The target is the gamma subunit of glutaconyl-CoA decarboxylase: MKSYRITVNGNVYDVTVEETTGNEAATATHPVSNAGSVEIKSSVPGKIIAVEVSQGQAVKAGDTVVILESMKMEIPVVAPQDGTIASIAVSQGNNVENGAVLATMN

The starting binder is an antibody Fv: VH: QVQLVESGGGVVQPGRSLRLSCAASGFYVEFYNMHWVRQAPGKGLEWVAVIYAGDGKTYSVDSVKGRFTISRDNSKNTLFLQMNSLRAEDTAVYYCAKNKNVRPFDAGMNVWGQGTTVTVSS VL: QSVLTQPPSVSAAPGQKVTISCSGSSSNIGANDVSWYQQLPGTAPKLLIYDNNKRLSGIPDRFSGSKSGTSTTLGITGLQTGDEADYYCGTTDSSTKDVVFGGGTKLTVL

Here is the predicted structure of the unmutated complex.
């Protein structure tokens, strides 16, 4: 398995290539590196009832990122630190498990 | 759904005590900063006290320090205001309110109760 | 005396625009985010604007907020008779740690 850093249209990507012996196509095994370094996770299973932030939004520690419903109660999932929302992995109506990544931030 | 309901107001003489309650539904009081805000008849809003999410640190306006204590009972999902040594100037509608965000110093209160009236008169 | 200063009243006709000003200091509006509240007669306050310029979900886009220096402004366009209410600005004062409100502005829609 080989890792490459490639640039496409000015964007930098980290990709992992796995060689095969057949007619299978090589696949990129690493996600696009626009994900933030800090994961914002659910601590309980539940349903997403609101996403309170947008990608690129500045947040402060304690700002609500997602509201989920668990056992008919709203539970806020908050930013753990000041920073900027890098990605949002959920939408209103999604069901999530304990430990699911809901958003990332830098 | 998400709701706050105050109770415990009434008419009392100066120097007496009252305990206000605020029952929360649809969310846990321990996850949010919770406030008491009062409004005297014909007057504007006056913040009274806060209890912070998690560790339960409290702050209050100087005019009530030493007389009023904000607290909560997480098992009952209920916020309280113990009001001792009541004065005529404490006459007001008392609201409980929840911040939208958990961060300290957030003044954005997105859920309010209907209020409970406290009248202090002889 | 309120810590934040608002005009005591404003008025305009239906369909018109108004702004409501709120002035504070470097320790409150200058240091912390501002919220705006509507209080209809006989009801509890209702949050309209938080974090200076963000509308709470369900608030019409004809309500807007802005902040510059130690002052903040609530804007209301397309006035309706149902907008007749008292309006309050609020923020935290970093020097006292208190939440502070303006004295309120009565909006009359003529």
């Amino acid at each position: 398995m080989k890792s490459y850093r490639i640039t496409v249209n000015g964007n930098v990507y980290d990709v992992t290539v796995e060689e095969t012996t057949g007619n299978e196509a090589a696949t990129a095994t690493h996600p696009v590196s626009n994900a933030g370094s800090v994961e914002i996770k659910s601590s309980v299973p539940g349903k997403i009832i609101a996403v309170e932030v947008s990608q690129g939004q500045a947040v402060k520690a304690g700002d609500t990122v997602v509201i989920l419903e668990s056992m008919k109660m709203e539970i806020p999932v908050v930013a753990p630190q000041d920073g900027t929302i890098a990605s949002i992995a959920v939408s209103q109506g999604n069901n999530v498990e304990n430990g699911a990544v809901l958003a990332t931030m830098n | 759904q998400v709701q706050l309901v105050e109770s415990g107001g009434g008419v009392v003489q100066p120097g007496r005590s009252l305990r206000l309650s605020c029952a929360a539904s649809g969310f846990y009081v321990e996850f949010y900063n919770m406030h008491w805000v009062r409004q005297a008849p014909g007057k504007g809003l006056e913040w009274v006290a806060v209890i912070y999410a998690g560790d339960g640190k409290t702050y209050s306006v100087d005019s009530v320090k030493g007389r009023f204590t904000i607290s909560r009972d997480n098992s009952k999902n209920t916020l309280f205001l113990q009001m001792n040594s009541l004065r005529a100037e404490d006459t007001a509608v008392y609201y409980c309110a929840k911040n939208k965000n958990v961060r300290p110093f957030d003044a954005g209160m997105n859920v309010w109760g209907q209020g409970t009236t406290v009248t202090v008169s002889s | 005396q309120s810590v934040l200063t608002q005009p005591p009243s404003v008025s305009a006709a239906p369909g018109q625009k108004v702004t409501i000003s709120c002035s504070g200091s470097s320790s409150n509006i200058g240091a912390n985010d501002v919220s705006w509240y509507q209080q209809l007669p006989g009801t509890a306050p209702k949050l309209l604007i938080y974090d200076n310029n963000k509308r709470l979900s369900g608030i019409p886009d004809r309500f807007s907020g802005s902040k510059s220096g130690t002052s903040t402004t609530l804007g209301i366009t397309g006035l309706q008779t149902g907008d007749e209410a008292d309006y309050y600005c609020g923020t935290t004062d970093s020097s006292t740690k208190d939440v502070v409100f303006g004295g309120g502005t009565k909006l009359t829609v003529l």

The site on the target combines a strand running through Met73, Glu74, Ile75 and Pro76 with loops carrying Glu52 and the stretch from Lys60 to Thr64. The antibody's CDR-H1 lies along the strand, while CDR-H3 meets the loops. Numbering is sequential along each chain. All structures and binding outcomes here are computed, not measured.

Problem: Heavy-chain Gly26, in CDR-H1, shares a backbone hydrogen bond with target Glu74. Is G26H deleterious to binding?

Solution: No, it is predicted to be advantageous, and this mutant becomes the current lead. The backbone bond persists, which leaves the gain unexplained, although later models show His26 also bonding to the backbone of target Lys72.

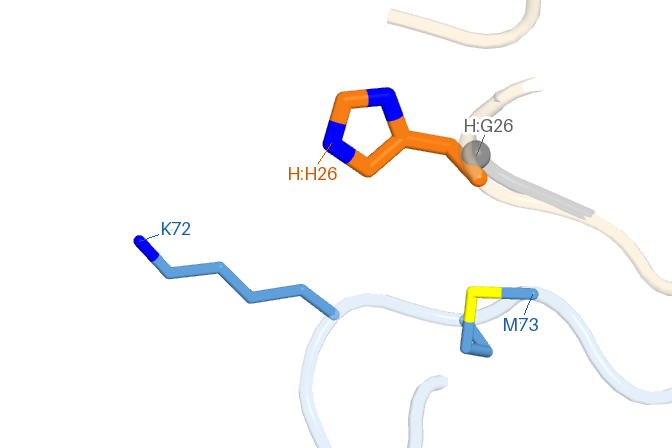
Heavy-chain G26H near target Lys72 and Met73, with the old side chain overlaid in gray, the new one in orange and target residues in blue. Throughout, dashed lines are the polar contacts of just the one model drawn; the discussion ignores those that don't recur across predictions.

Problem: Heavy-chain Tyr28 rests against target Met73, and heavy-chain Asp55, in CDR-H2, grazes target Asn11. Is the effect of Y28H plus D55E on affinity positive, negative, or null?

Solution: Negative, by prediction. His28 still meets Met73, and Glu55 makes no lasting contact. The smaller, more polar ring may cover methionine less well, but the two edits cannot be separated.

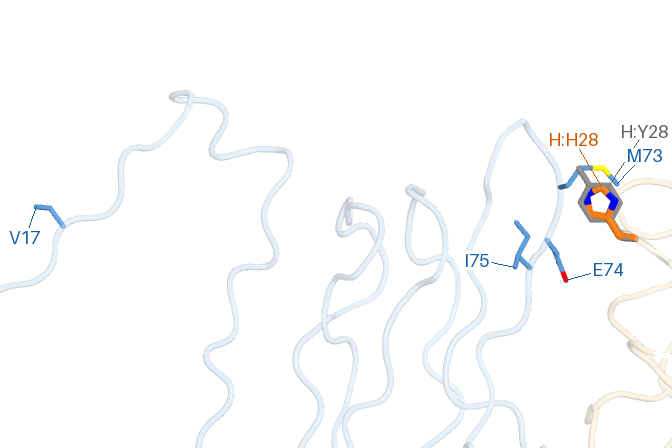
Heavy-chain Y28H with target Val17, Met73, Glu74 and Ile75.

Problem: Heavy-chain Lys98, at the base of CDR-H3, has no stable contact with the target. Classify the effect of K98R: enhancing, neutral, or detrimental?

Solution: Enhancing in the model, so the edit joins the current lead. Arg98 forms a salt bridge with target Glu74, and heavy-chain Tyr32 gains a hydrogen bond to the same residue. Arginine's longer reach and broad charged tip probably close a gap that lysine leaves open.

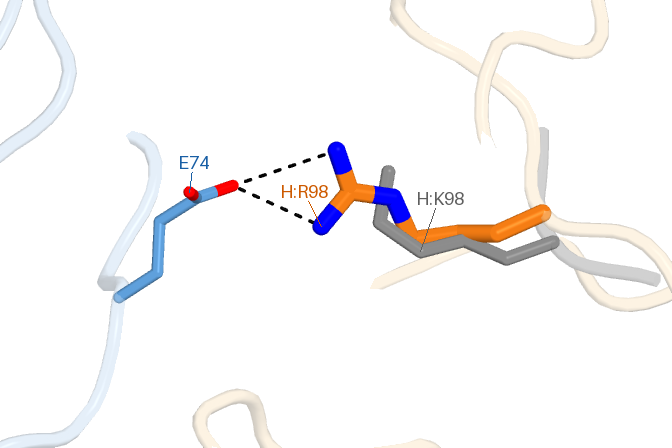
Heavy-chain K98R with target Glu74.

Problem: In CDR-H3, heavy-chain Lys100 pairs with target Glu52 and bonds through its backbone to target Thr64. Heavy-chain Arg103 lies against target Lys60, shares a backbone bond with Gly62 and forms a salt bridge with Asp63. What do K100I and R103F together do to the interaction?

Solution: They are predicted to loosen it greatly. The mutant cannot be placed reliably on the target, so its contacts are unknown. Removing two positive partners of acidic residues is the likely cause.

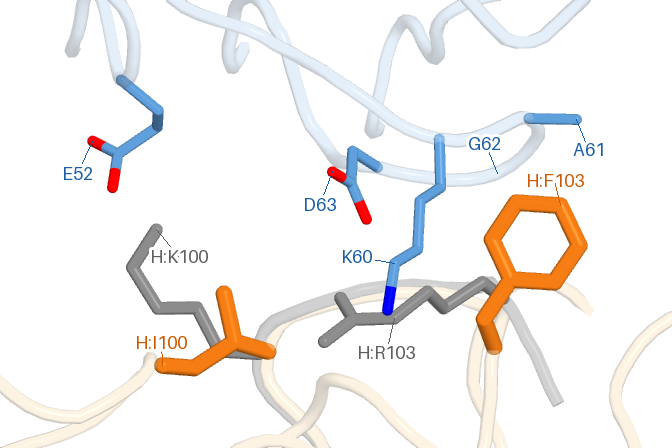
Heavy-chain K100I and R103F overlaid on the earlier pose, with target Glu52 and Lys60 through Asp63.

Problem: Heavy-chain K100R changes the partner of target Glu52, while light-chain K97G changes a CDR-L3 residue with no regular target contact. Is the pair deleterious to binding?

Solution: Yes, severely so in the prediction. Arg100 keeps the bonds to target Glu52 and Thr64, but heavy-chain Val102 trades contact with target Pro76 for Gly62, and light-chain Asp33 loses its salt bridge to target Lys60. The bulkier arginine may shift the loop, though this mutant isolates neither edit.

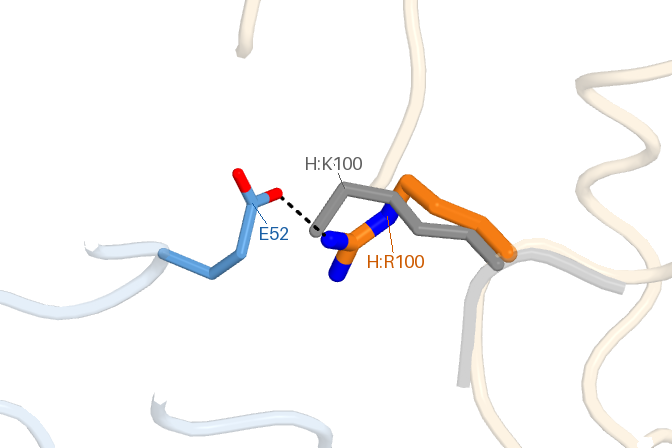
Heavy-chain K100R with target Glu52.

Problem: Heavy-chain His26 bonds to the backbone of target Lys72 and Glu74, and heavy-chain Tyr28 leans on target Met73. Is the effect of H26E with Y28I positive, negative, or null?

Solution: Strongly negative, as computed. Glu26 keeps only the Glu74 bond, and Ile28 merely brushes target Val15 and Met73 through Ile75, although heavy-chain Phe31 gains contact with target Val8. An acid near Glu74 and looser packing could both contribute.

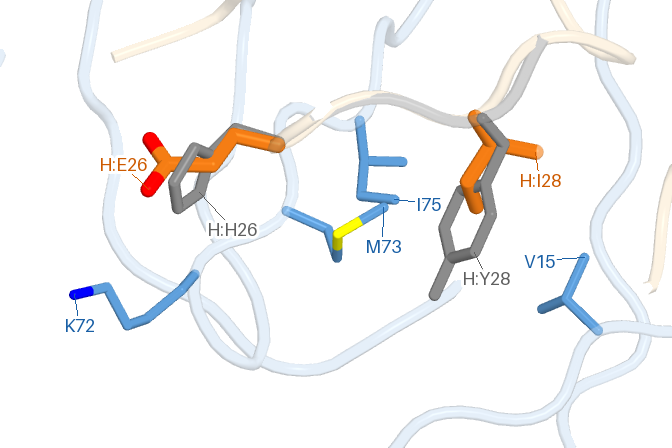
Heavy-chain H26E and Y28I, old side chains overlaid, with target Val15, Lys72, Met73 and Ile75.

Problem: Heavy-chain Arg98 holds a salt bridge with target Glu74. Classify R98I: enhancing, neutral, or detrimental?

Solution: Highly detrimental to predicted affinity. Ile98 makes no persistent target contact, and the bond from heavy-chain Tyr32 to Glu74 goes too. A short hydrocarbon presumably offers that carboxylate nothing.

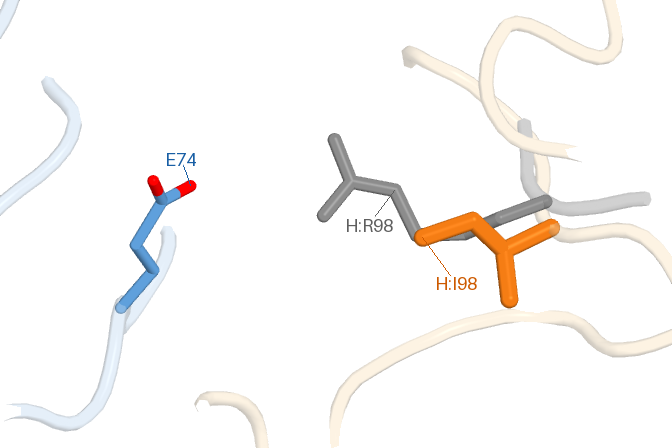
Heavy-chain R98I with target Glu74.

Problem: Heavy-chain Phe31, in CDR-H1, sits against target Ile75 and Pro76. What does F31D do to the interaction?

Solution: It loosens the modelled interaction. Asp31 touches Pro76 alone. Pressing a charged group against this nonpolar patch probably costs favorable contacts with water for little return.

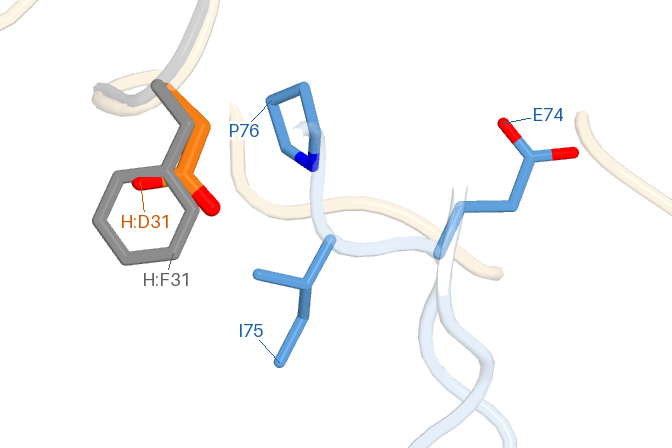
Heavy-chain F31D with target Glu74, Ile75 and Pro76.

Problem: Heavy-chain Lys100 engages target Glu52 and Thr64. Is K100R deleterious on its own?

Solution: Yes, the predicted loss is large even without the light-chain edit. Both bonds survive, and heavy-chain Val102 again exchanges target Pro76 for Gly62. That small change hardly explains so large a penalty, but it suggests that shape matters here as well as charge.

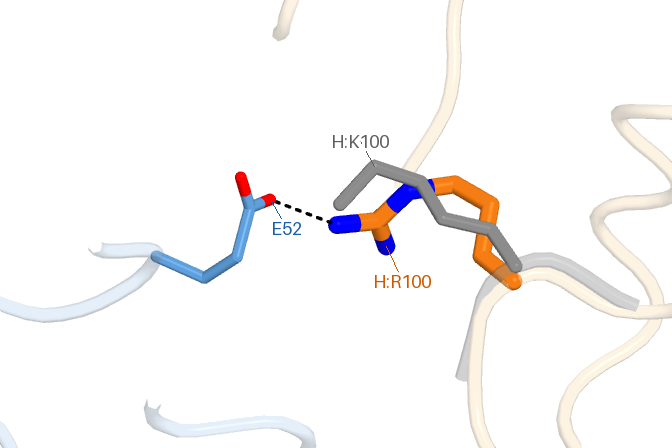
Heavy-chain K100R, old side chain overlaid, with target Glu52.

Problem: Heavy-chain R98D puts an aspartate in place of the arginine that pairs with target Glu74. Is the effect on affinity positive, negative, or null?

Solution: Negative, and by a wide computed margin. Asp98 does not stay in touch with the target, and heavy-chain Tyr32 again loses its bond to Glu74. Like charges may repel, but isoleucine also fares badly here, so losing arginine's salt bridge may be explanation enough.

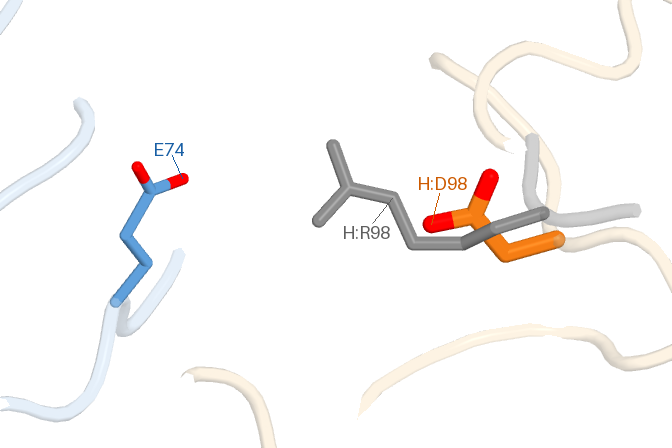
Heavy-chain R98D with target Glu74.

Problem: In CDR-H3, heavy-chain Asn101 touches target Asp63 and bonds to the backbone of Thr64. Heavy-chain Val102 shares a backbone bond with target Gly62 and nestles against Pro76 and Val78. Classify N101F plus V102T: enhancing, neutral, or detrimental?

Solution: Detrimental in the model. Phe101 lies on Asp63 and Thr64 without the hydrogen bond, while Thr102 adds a bond to Gly62 but gives up the nonpolar contacts. Heavy-chain Lys100 also lets go of target Thr64, and light-chain Asp33 of target Lys60. These losses seem to outweigh the new bond.

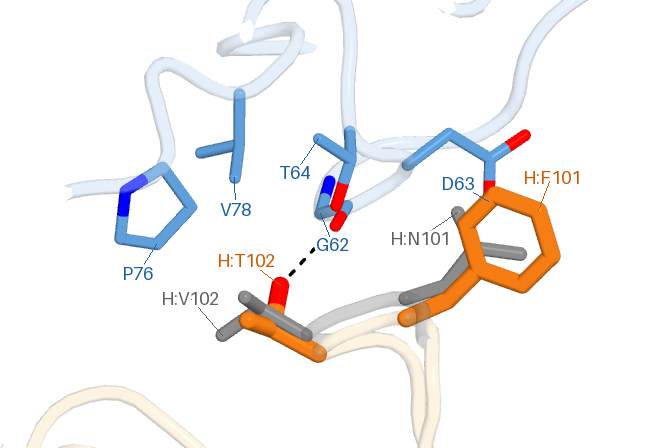
Heavy-chain N101F and V102T with target Gly62, Asp63, Thr64, Pro76 and Val78.

Problem: Heavy-chain Val102 bonds to the backbone of target Gly62 and touches Pro76 and Val78. What does V102P do to the interaction?

Solution: Nothing notable; the predicted interaction holds, and the current lead keeps its valine. Pro102 retains both nonpolar contacts but, lacking a backbone NH, drops the Gly62 bond. Heavy-chain Asn101 gains a bond to target Thr64, while heavy-chain Tyr32 loses its bond to target Glu74. The changes may roughly cancel.

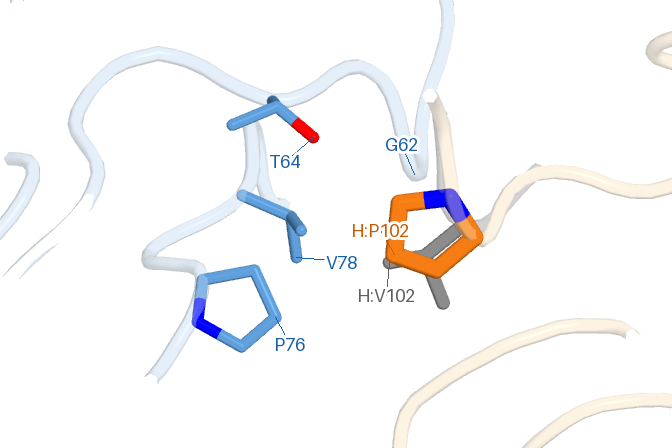
Heavy-chain V102P with target Gly62, Thr64, Pro76 and Val78.

Problem: Heavy-chain Phe31 covers target Ile75 and Pro76, while heavy-chain Val102 meets target Gly62, Pro76 and Val78. Is F31L with V102R deleterious to binding?

Solution: No, the pair is predicted to be advantageous, and both edits enter the current lead. Leu31 stays on Pro76. Arg102 keeps the backbone bond to Gly62 and lies against Gly62 and Val78, as heavy-chain Arg103 releases Gly62. Extra positive charge may suit this acidic site, but the contacts do not clearly explain the gain, and neither edit can be credited alone.

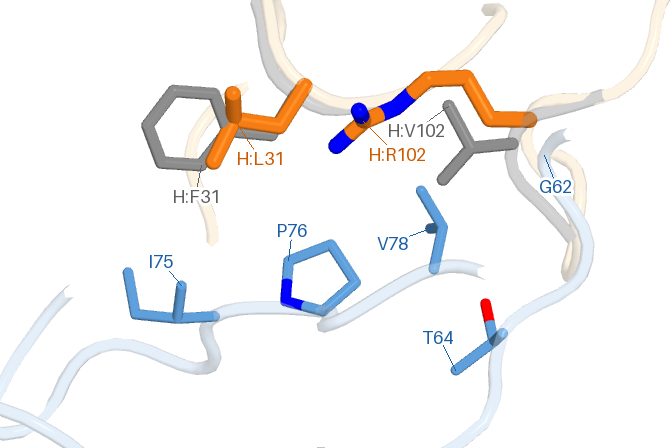
Heavy-chain F31L and V102R with target Gly62, Thr64, Ile75, Pro76 and Val78.

Problem: Heavy-chain Tyr28 now rests on both Met73 and Ile75 of the target. Is the effect of Y28E positive, negative, or null?

Solution: Negative, according to the prediction. Glu28 only skims Met73. A flexible acid is probably a poor substitute for a broad ring on this nonpolar surface.

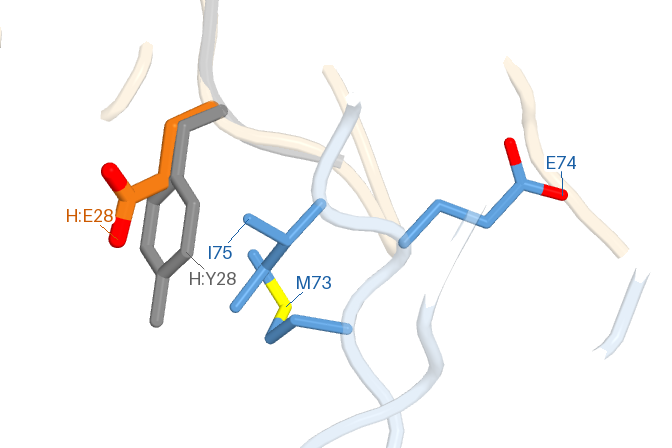
Heavy-chain Y28E with target Met73, Glu74 and Ile75.

Problem: Heavy-chain Arg98 still pairs with target Glu74 in the current lead. Classify R98L: enhancing, neutral, or detrimental?

Solution: Strongly detrimental, as modelled. Leu98 finds no lasting partner on the target. Heavy-chain Lys100 switches from target Glu52 to Glu74 and touches Ile67, while heavy-chain Asn101 loses target Asp63 and Thr64. Heavy-chain Arg102 adds a bond to target Gly62, apparently too little to offset the loop's lost contacts.

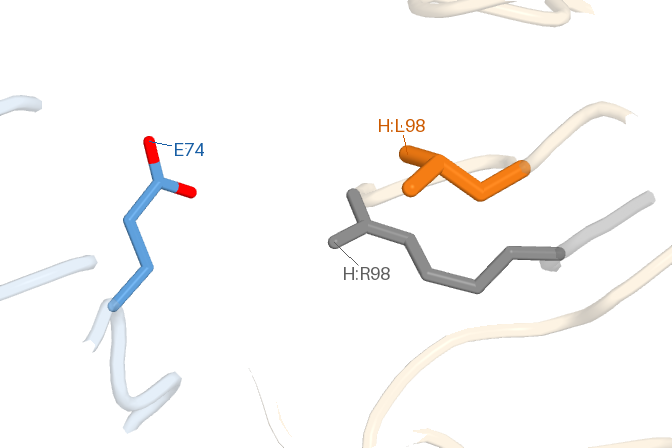
Heavy-chain R98L with target Glu74.

The best design overall carries heavy-chain G26H, F31L, K98R and V102R. It is predicted to bind far better than the starting antibody, with a confidently modelled interface.

Its sequence is: VH: QVQLVESGGGVVQPGRSLRLSCAASHFYVELYNMHWVRQAPGKGLEWVAVIYAGDGKTYSVDSVKGRFTISRDNSKNTLFLQMNSLRAEDTAVYYCARNKNRRPFDAGMNVWGQGTTVTVSS VL: QSVLTQPPSVSAAPGQKVTISCSGSSSNIGANDVSWYQQLPGTAPKLLIYDNNKRLSGIPDRFSGSKSGTSTTLGITGLQTGDEADYYCGTTDSSTKDVVFGGGTKLTVL

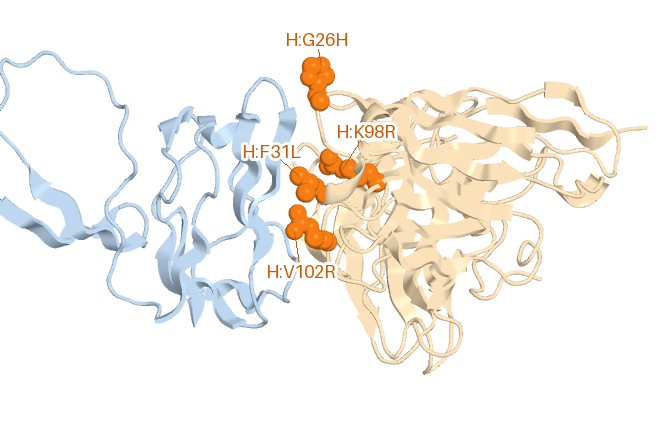
The final complex, with the target in pale blue, the antibody in pale orange and the side chains that differ from the start as orange spheres.

The predictions favor a heavy chain that meets this target's acids with well-fitted positive side chains: Arg98 for target Glu74, Lys100 for target Glu52 and probably Arg103, never edited alone, for target Asp63. Charge by itself seems insufficient, since arginine beats lysine at 98 and lysine beats arginine at 100.

Along the target strand, they favor heavy-chain His26 beside the backbone, Tyr28 over target Met73 and Ile75, and a nonpolar residue at 31 against target Pro76. Heavy-chain position 102 looks more forgiving, accepting proline or, together with Leu31, arginine. The models disfavor acids in these CDR-H1 positions, nonpolar or acidic replacements for heavy-chain Arg98, and changes that break the hydrogen bonds from CDR-H3 to target Thr64.